Biochemist: The target is ribosomal RNA large subunit methyltransferase H from Calditrichota: MEQGGYHEAAPRQIRTAISAKSKMLKIKIISVGRIKQKGWQAAESEYSQRIMRYAKLEHVFVKDAFLESIRNAKKVMALEADSILRKIKKNEFTVALDRQGEQMSSQEFAGFLSFKTLHGVSKITFVVGGPLGLAKEFLKKVDLILSLSQMTLPHELSKVILLEQIYRAFSILKNEKYHK

The starting minibinder is: HLLFPLSMEEIFFLVAEEIIQQMMRLASEVKNPKAKELVKEDKEKMKKLVEEAIEKKKQGKESDWKLLKEFLRKAQELFEEFFPELQELFEEEQ

The two are predicted to dock like this:
Amino acid sequence: MEQGGYHEAAPRQIRTAISAKSKMLKIKIISVGRIKQKGWQAAESEYSQRIMRYAKLEHVFVKDAFLESIRNAKKVMALEADSILRKIKKNEFTVALDRQGEQMSSQEFAGFLSFKTLHGVSKITFVVGGPLGLAKEFLKKVDLILSLSQMTLPHELSKVILLEQIYRAFSILKNEKYHK
Amino acid sequence: HLLFPLSMEEIFFLVAEEIIQQMMRLASEVKNPKAKELVKEDKEKMKKLVEEAIEKKKQGKESDWKLLKEFLRKAQELFEEFFPELQELFEEEQ
Repeated sequence: MEQGGYHEAAPRQIRTAISAKSKMLKIKIISVGRIKQKGWQAAESEYSQRIMRYAKLEHVFVKDAFLESIRNAKKVMALEADSILRKIKKNEFTVALDRQGEQMSSQEFAGFLSFKTLHGVSKITFVVGGPLGLAKEFLKKVDLILSLSQMTLPHELSKVILLEQIYRAFSILKNEKYHK
Repeated sequence: HLLFPLSMEEIFFLVAEEIIQQMMRLASEVKNPKAKELVKEDKEKMKKLVEEAIEKKKQGKESDWKLLKEFLRKAQELFEEFFPELQELFEEEQ
């Protein structure tokens, strides 16, 4: 797997170029629970397939503890946070979804993805919390807190909107008609 | 529109179903029979919210994003009223 540089000044002596394909962005989405509603599942599948044309996409699931929330919502959120942390490796740029996070336009989000890729980030990990959201202690540990909306969104809808925005960002970066 | 391939009506129904399923999952852990009554009441209220949102969409006076924000706010308020009431029923049956 040795790579060499490309030399334009000597057309006959083209050195082995570093492969650009090894720099395809990896996107991991860690979700609390799977999407259960068939309509959301269809949207999830559609946007996931569209994203895969531009990035390596991985869906990772942690068990939801939502049924225990009657007794102690903070404990539920902490258990979910612990499970999420076990799915994050060192050197991953982490983005948590929370309504109080930084808002971005679609153009700004596309720029964010492009900027991170250009500056050596090979994997971005997005975290979608369960129905109660993400623990404050977990939010303090991520690299970015992103807001998809100032509204509190249902957590399955939040994942679908995230996937749509990721696809839209690639459409913007490729100057495609989807984003109008 | 907002979330191809879904229509706004489908989005309203899916949001409503998601919230009601959360209520039903929680209520299934509460033995007090009033928990089922609470879910039943909230299902009817949610149905009315969906019907109102669909009617507003038909009128065409507001953007899809504005309609969704208003619907989500009302649907979230319904859950926020439901959860403490369910917790009280749970504690009463300890």

Structural biologist: Every structure here is modelled, and every effect on binding is a prediction, not a measurement.

Biochemist: How does mutating the binder's Glu18 to His alter recognition of the target?

Structural biologist: Predicted recognition worsens sharply. Glu18, in helix 1, hydrogen bonds to the target's Trp40 and the backbone of His155 and Glu156. With histidine, no reliable bound arrangement emerges, suggesting that the carboxylate anchors the binder.

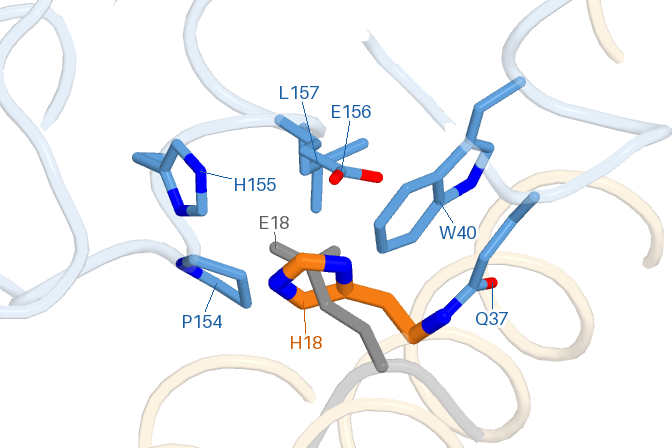
Glu18 to His near target Trp40, His155 and Glu156, with the old side chain gray, the new orange and target residues blue. Here and below, any dashes link polar atoms that lie close in one sampled model; the text follows the consensus of the predictions, so the two can differ.

Biochemist: I'm worried Gln22 to Lys with Glu80 to Ala might wreck binding. Should I be?

Structural biologist: Yes, binding is predicted to be much worse. Gln22 lies against the target's Phe66 and Pro131, while Glu80, in helix 3, has no consistent contact. The variant cannot be placed confidently, and neither mutation can be blamed separately.

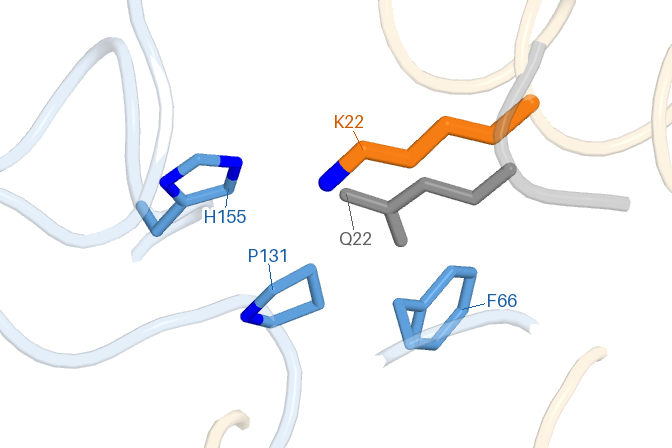
Gln22 to Lys, overlaid on the parent's pose, near target Phe66 and Pro131.

Biochemist: Would you expect Glu18 to Ile to help the binder engage?

Structural biologist: No, it should hinder engagement severely. Isoleucine still touches the target's Trp40, Pro154 and Glu156, but its side chain cannot hydrogen bond. Removing the negative charge beside Glu156 apparently doesn't compensate.

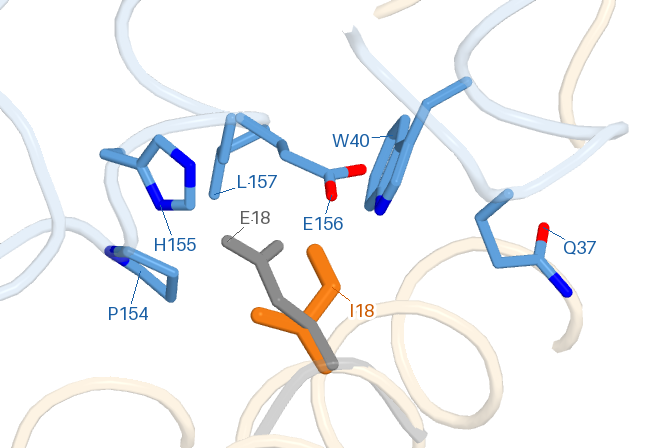
Glu18 to Ile near target Trp40, Pro154 and Glu156.

Biochemist: What do Lys69 to Glu and Phe90 to Tyr, both in helix 3, do to recognition?

Structural biologist: Predicted recognition improves. Position 69 touches the target's Met151 with either charge. Tyrosine keeps phenylalanine's contacts with the target's Ile70 and Arg71 and adds a hydrogen bond to Arg71. That may help, though this trial cannot divide the credit. Both mutations join the parent.

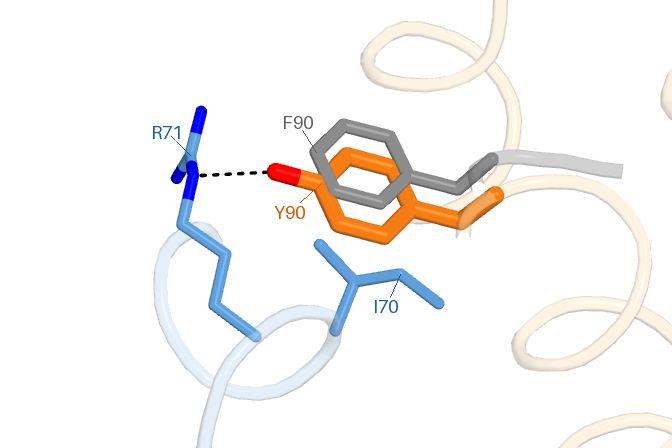
Phe90 to Tyr near target Ile70 and Arg71.

Biochemist: Should I worry about Val15 to Thr?

Structural biologist: Yes, expected binding falls steeply. In helix 1, valine rests against the target's Trp40, whereas threonine touches Pro154 instead. The two are similar in size, so a hydroxyl probably suits that aromatic surface less than a methyl does.

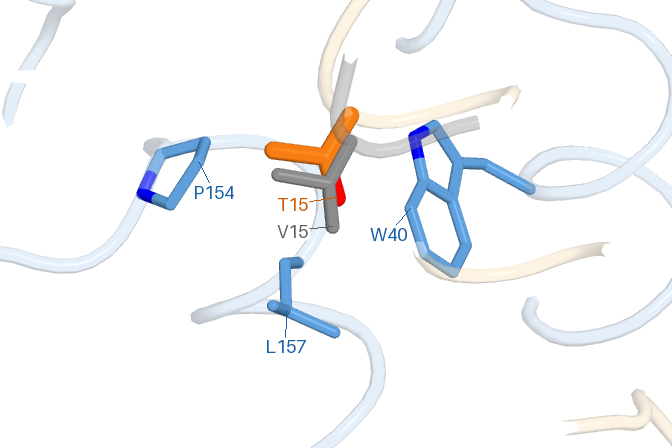
Val15 to Thr near target Trp40 and Pro154.

Biochemist: Would Glu18 to Met help engagement?

Structural biologist: No, it should hinder it greatly. Flexible methionine reaches the target's Trp40, Pro154 and Glu156, but glutamate's hydrogen bonds vanish. Filling the space seems insufficient.

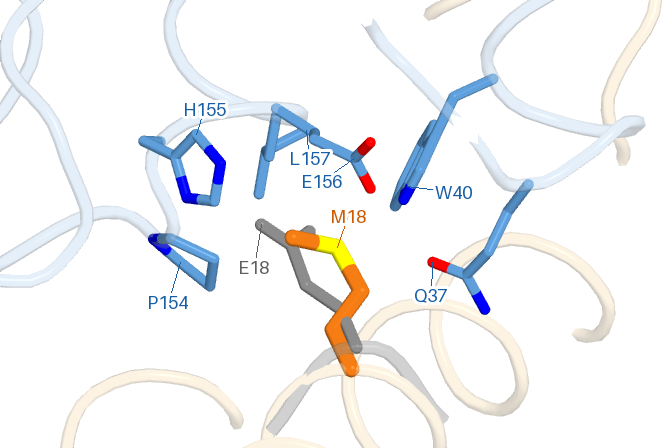
Glu18 to Met near target Trp40, Pro154 and Glu156.

Biochemist: How does Glu18 to Ile affect recognition in the current parent?

Structural biologist: Predicted recognition is again far worse. Nonpolar contact replaces the hydrogen bonds, and the binder's Leu14 also loses its backbone bond to the target's Gln37. The helix 3 mutations offer no rescue.

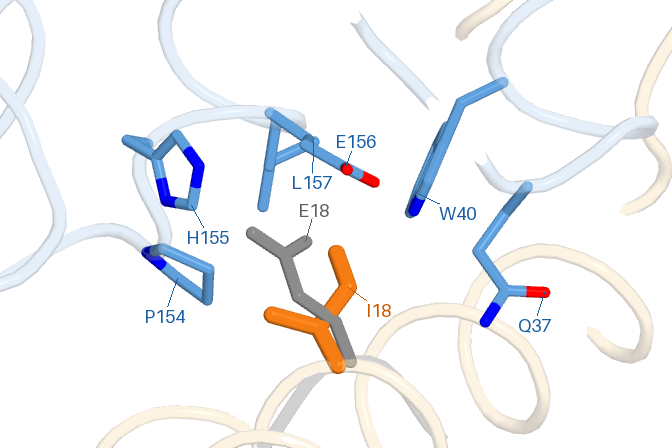
Glu18 to Ile near target Gln37, Trp40 and Glu156.

Biochemist: Could Phe4 to Leu with Arg73 to Ser wreck binding?

Structural biologist: No, predicted binding stays about level. In the binder's N-terminal loop, leucine trades contact with the target's Glu46 for Tyr47, keeping the backbone hydrogen bond to Tyr47. Serine gives up arginine's contact with the target's Met151. Neither original side chain looks essential, but the parent stays.

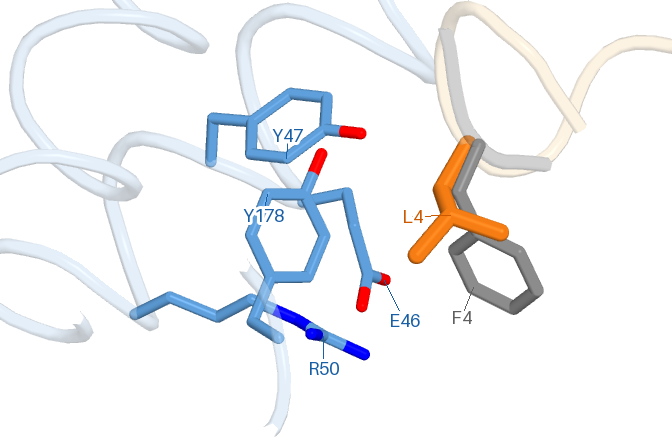
Phe4 to Leu near target Glu46 and Tyr47.

Biochemist: Would you expect Gln22 to Met with Glu29 to Asp to help?

Structural biologist: No, modelled engagement seems essentially unaffected. Methionine keeps the target's Phe66 but loses Pro131. Further along helix 1, the shorter aspartate only grazes the target's Leu67, which glutamate contacts. The binder's Leu26 gains contact with the target's Ile70, perhaps compensating. Neither mutation is kept.

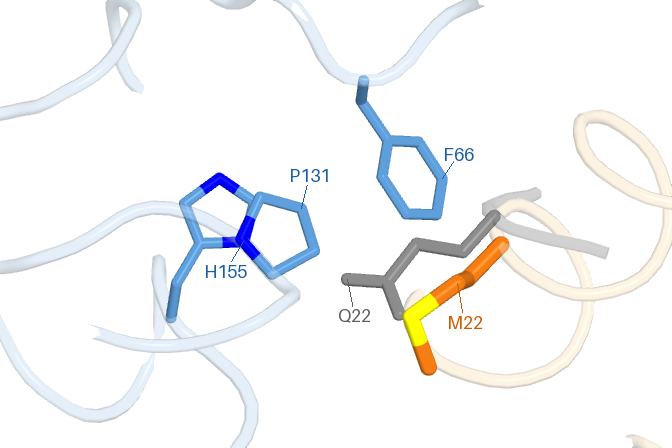
Gln22 to Met near target Phe66 and Pro131.

Biochemist: How do Leu2 to Arg and Leu6 to Val alter recognition?

Structural biologist: Predicted recognition deteriorates badly. Position 2 has little contact either way, but Leu6 sits against the target's Gly39 and Trp40, and shorter valine loses both. The binder's Leu3 also leaves the target's Val160, Ile161 and Glu164. Either mutation could be unseating the loop.

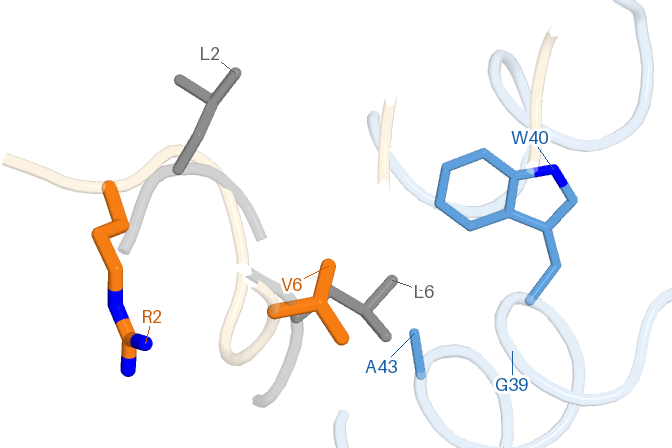
Leu6 to Val and Leu2 to Arg, with target Gly39, Trp40 and Ala43.

Biochemist: Is Glu18 to Tyr a risk to binding?

Structural biologist: Yes, binding is predicted to worsen, though less drastically than with the other replacements here. Tyrosine hydrogen bonds to the target's His155, which may soften the loss, but doesn't reproduce glutamate's bonds to Trp40 and the Glu156 backbone.

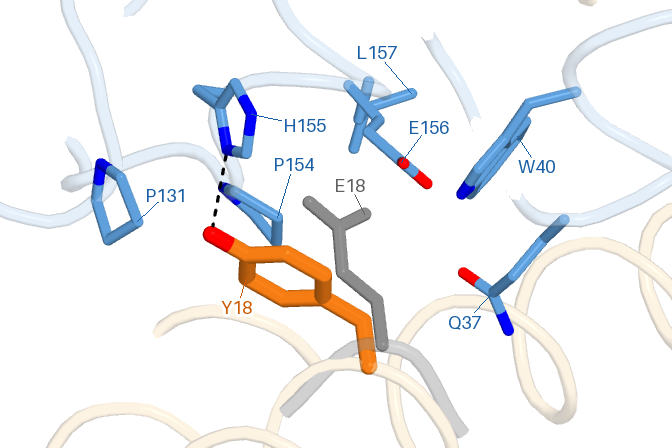
Glu18 to Tyr near target Trp40, His155 and Glu156.

Biochemist: Would Leu6 to Lys with Ile11 to Thr help engagement?

Structural biologist: No, it should hinder it substantially. Lysine loses the target's Trp40 and only brushes Gly39, while position 11 skims Trp40 before and after. The loop's contacts rearrange. Both mutations add polarity beside a hydrophobic patch, so either could contribute.

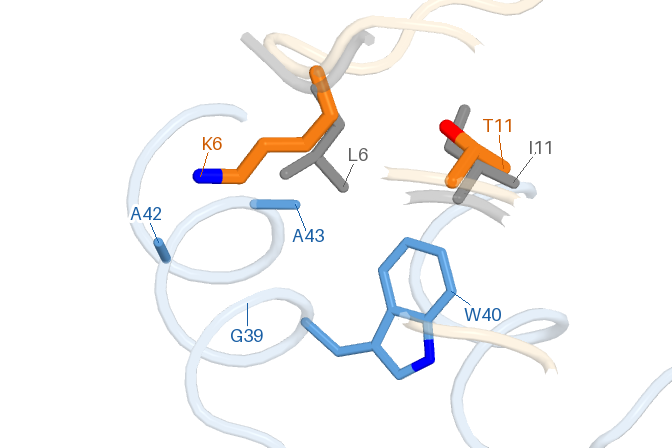
Leu6 to Lys and Ile11 to Thr near target Gly39 and Trp40.

Biochemist: What does Gln76 to Asn do to recognition?

Structural biologist: Predicted recognition improves. In helix 3, glutamine merely touches the target's Thr152, whereas asparagine, one methylene shorter, hydrogen bonds to its backbone, presumably through better amide placement. The binder's Glu29 also gains hydrogen bonds to the target's Ser69 and the Ile70 backbone. Asn76 is carried forward.

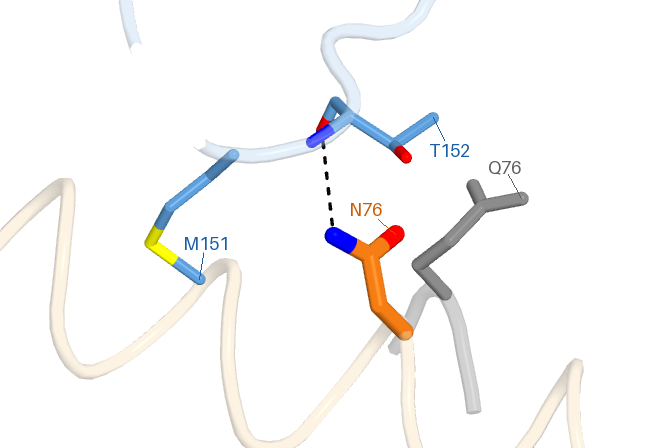
Gln76 to Asn near target Met151 and Thr152.

Biochemist: Should Pro5 to Leu with Gln22 to Asn worry me?

Structural biologist: Yes, expected binding declines. Proline, in the binder's loop, contacts the target's Ala42 and Ala43, while leucine spreads across Ala43, Glu46 and Tyr47. Asparagine makes fuller contact with the target's Phe66 and Pro131. However, the binder's Phe4, Leu6 and Glu29 lose interactions, possibly outweighing those gains.

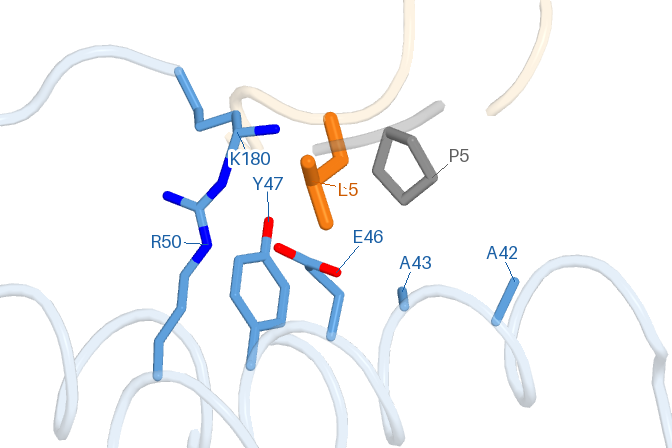
Pro5 to Leu near target Ala42, Ala43, Glu46 and Tyr47.

Biochemist: Would reverting Asn76 to Gln and Tyr90 to Phe help?

Structural biologist: No, it should hinder engagement. Glutamine loses the bond to the target's Thr152 backbone, and phenylalanine cannot make the hydrogen bond that Tyr90 now forms with the target's Glu68. The binder's Glu29 loses its bonds too. Since position 76 matters alone, this doesn't establish the hydroxyl's worth.

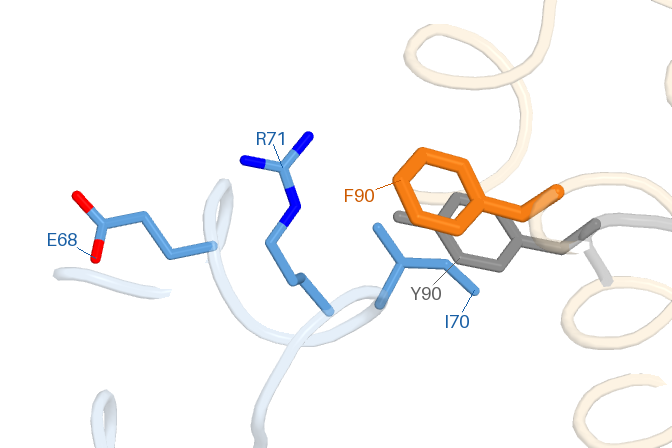
Tyr90 to Phe near target Glu68, Ile70 and Arg71.

Biochemist: How does Pro5 to Leu alone alter recognition?

Structural biologist: Predicted recognition worsens, so this mutation suffices for a decline. Leucine again reaches the target's Glu46 and Tyr47, while the binder's Phe4 loses Glu46 and its Leu6 loses Gly39. Proline's rigid ring probably keeps those neighbours positioned.

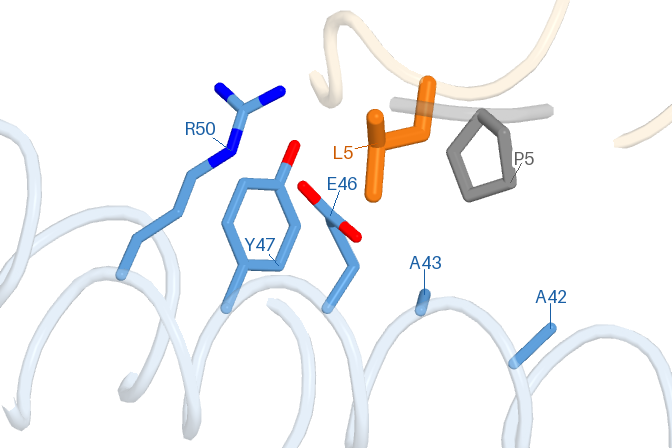
Pro5 to Leu near target Ala43, Glu46 and Tyr47.

Biochemist: Might Leu6 to Phe damage binding?

Structural biologist: Yes, modelled binding is poorer. The ring keeps the target's Trp40 but exchanges Gly39 for Ala43, and the binder's Pro5 loses the target's Ala42 and Ala43. Shape seems to matter here as well as hydrophobicity.

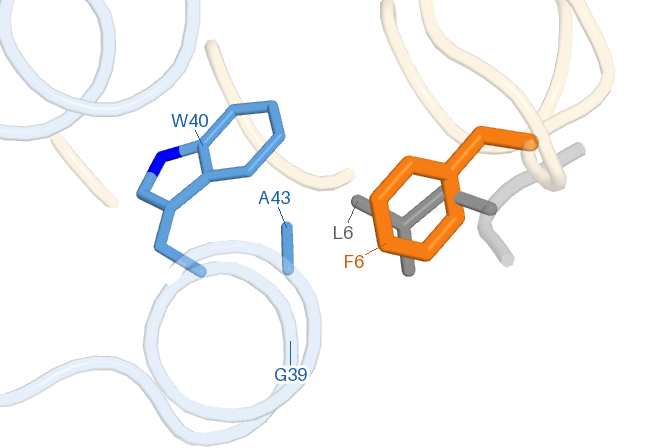
Leu6 to Phe near target Gly39, Trp40 and Ala43.

Biochemist: Would you expect Tyr90 to His to help?

Structural biologist: No, it should hinder engagement. Histidine hydrogen bonds to the target's Arg71 but loses the Glu68 bond and the Ile70 contact. Its smaller, more polar ring probably covers this loop less well.

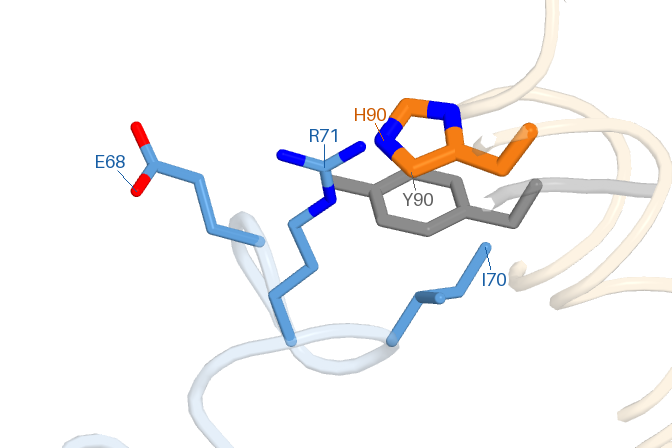
Tyr90 to His near target Glu68, Ile70 and Arg71.

Biochemist: Which design comes out best overall?

Structural biologist: The one carrying Lys69 to Glu, Gln76 to Asn and Phe90 to Tyr. It has a confidently modelled interface and is predicted to bind far better than the starting design: HLLFPLSMEEIFFLVAEEIIQQMMRLASEVKNPKAKELVKEDKEKMKKLVEEAIEKKKQGKESDWKLLEEFLRKANELFEEFFPELQELYEEEQ

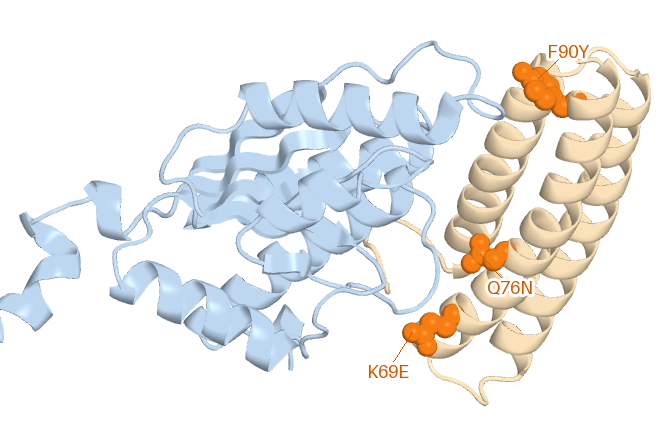
The final complex, with the target pale blue, the binder pale orange and side chains that differ from the start as orange spheres.

Biochemist: So what does this target want from a binder?

Structural biologist: The predictions favor glutamate at binder position 18, hydrogen bonding to the target's Trp40 and the His155 and Glu156 backbone. Around Trp40, they favor nonpolar side chains of the right shape, the binder's Leu6 and Val15, with Pro5 supporting the loop and Leu3 against the target's Val160 and Ile161.

In helix 3, they favor a short amide at 76 for the target's Thr152 backbone, and tyrosine over histidine at 90 for the target's Glu68, Ile70 and Arg71. Binder Glu69 comes along without evidence of its own, and positions 4, 22, 29 and 73 tolerate some paired changes.

The models argue against replacing the binder's Glu18, even with a like charge nearby, adding polarity at 15, or exchanging Pro5 and Leu6 for bulkier residues that appear to disturb the loop.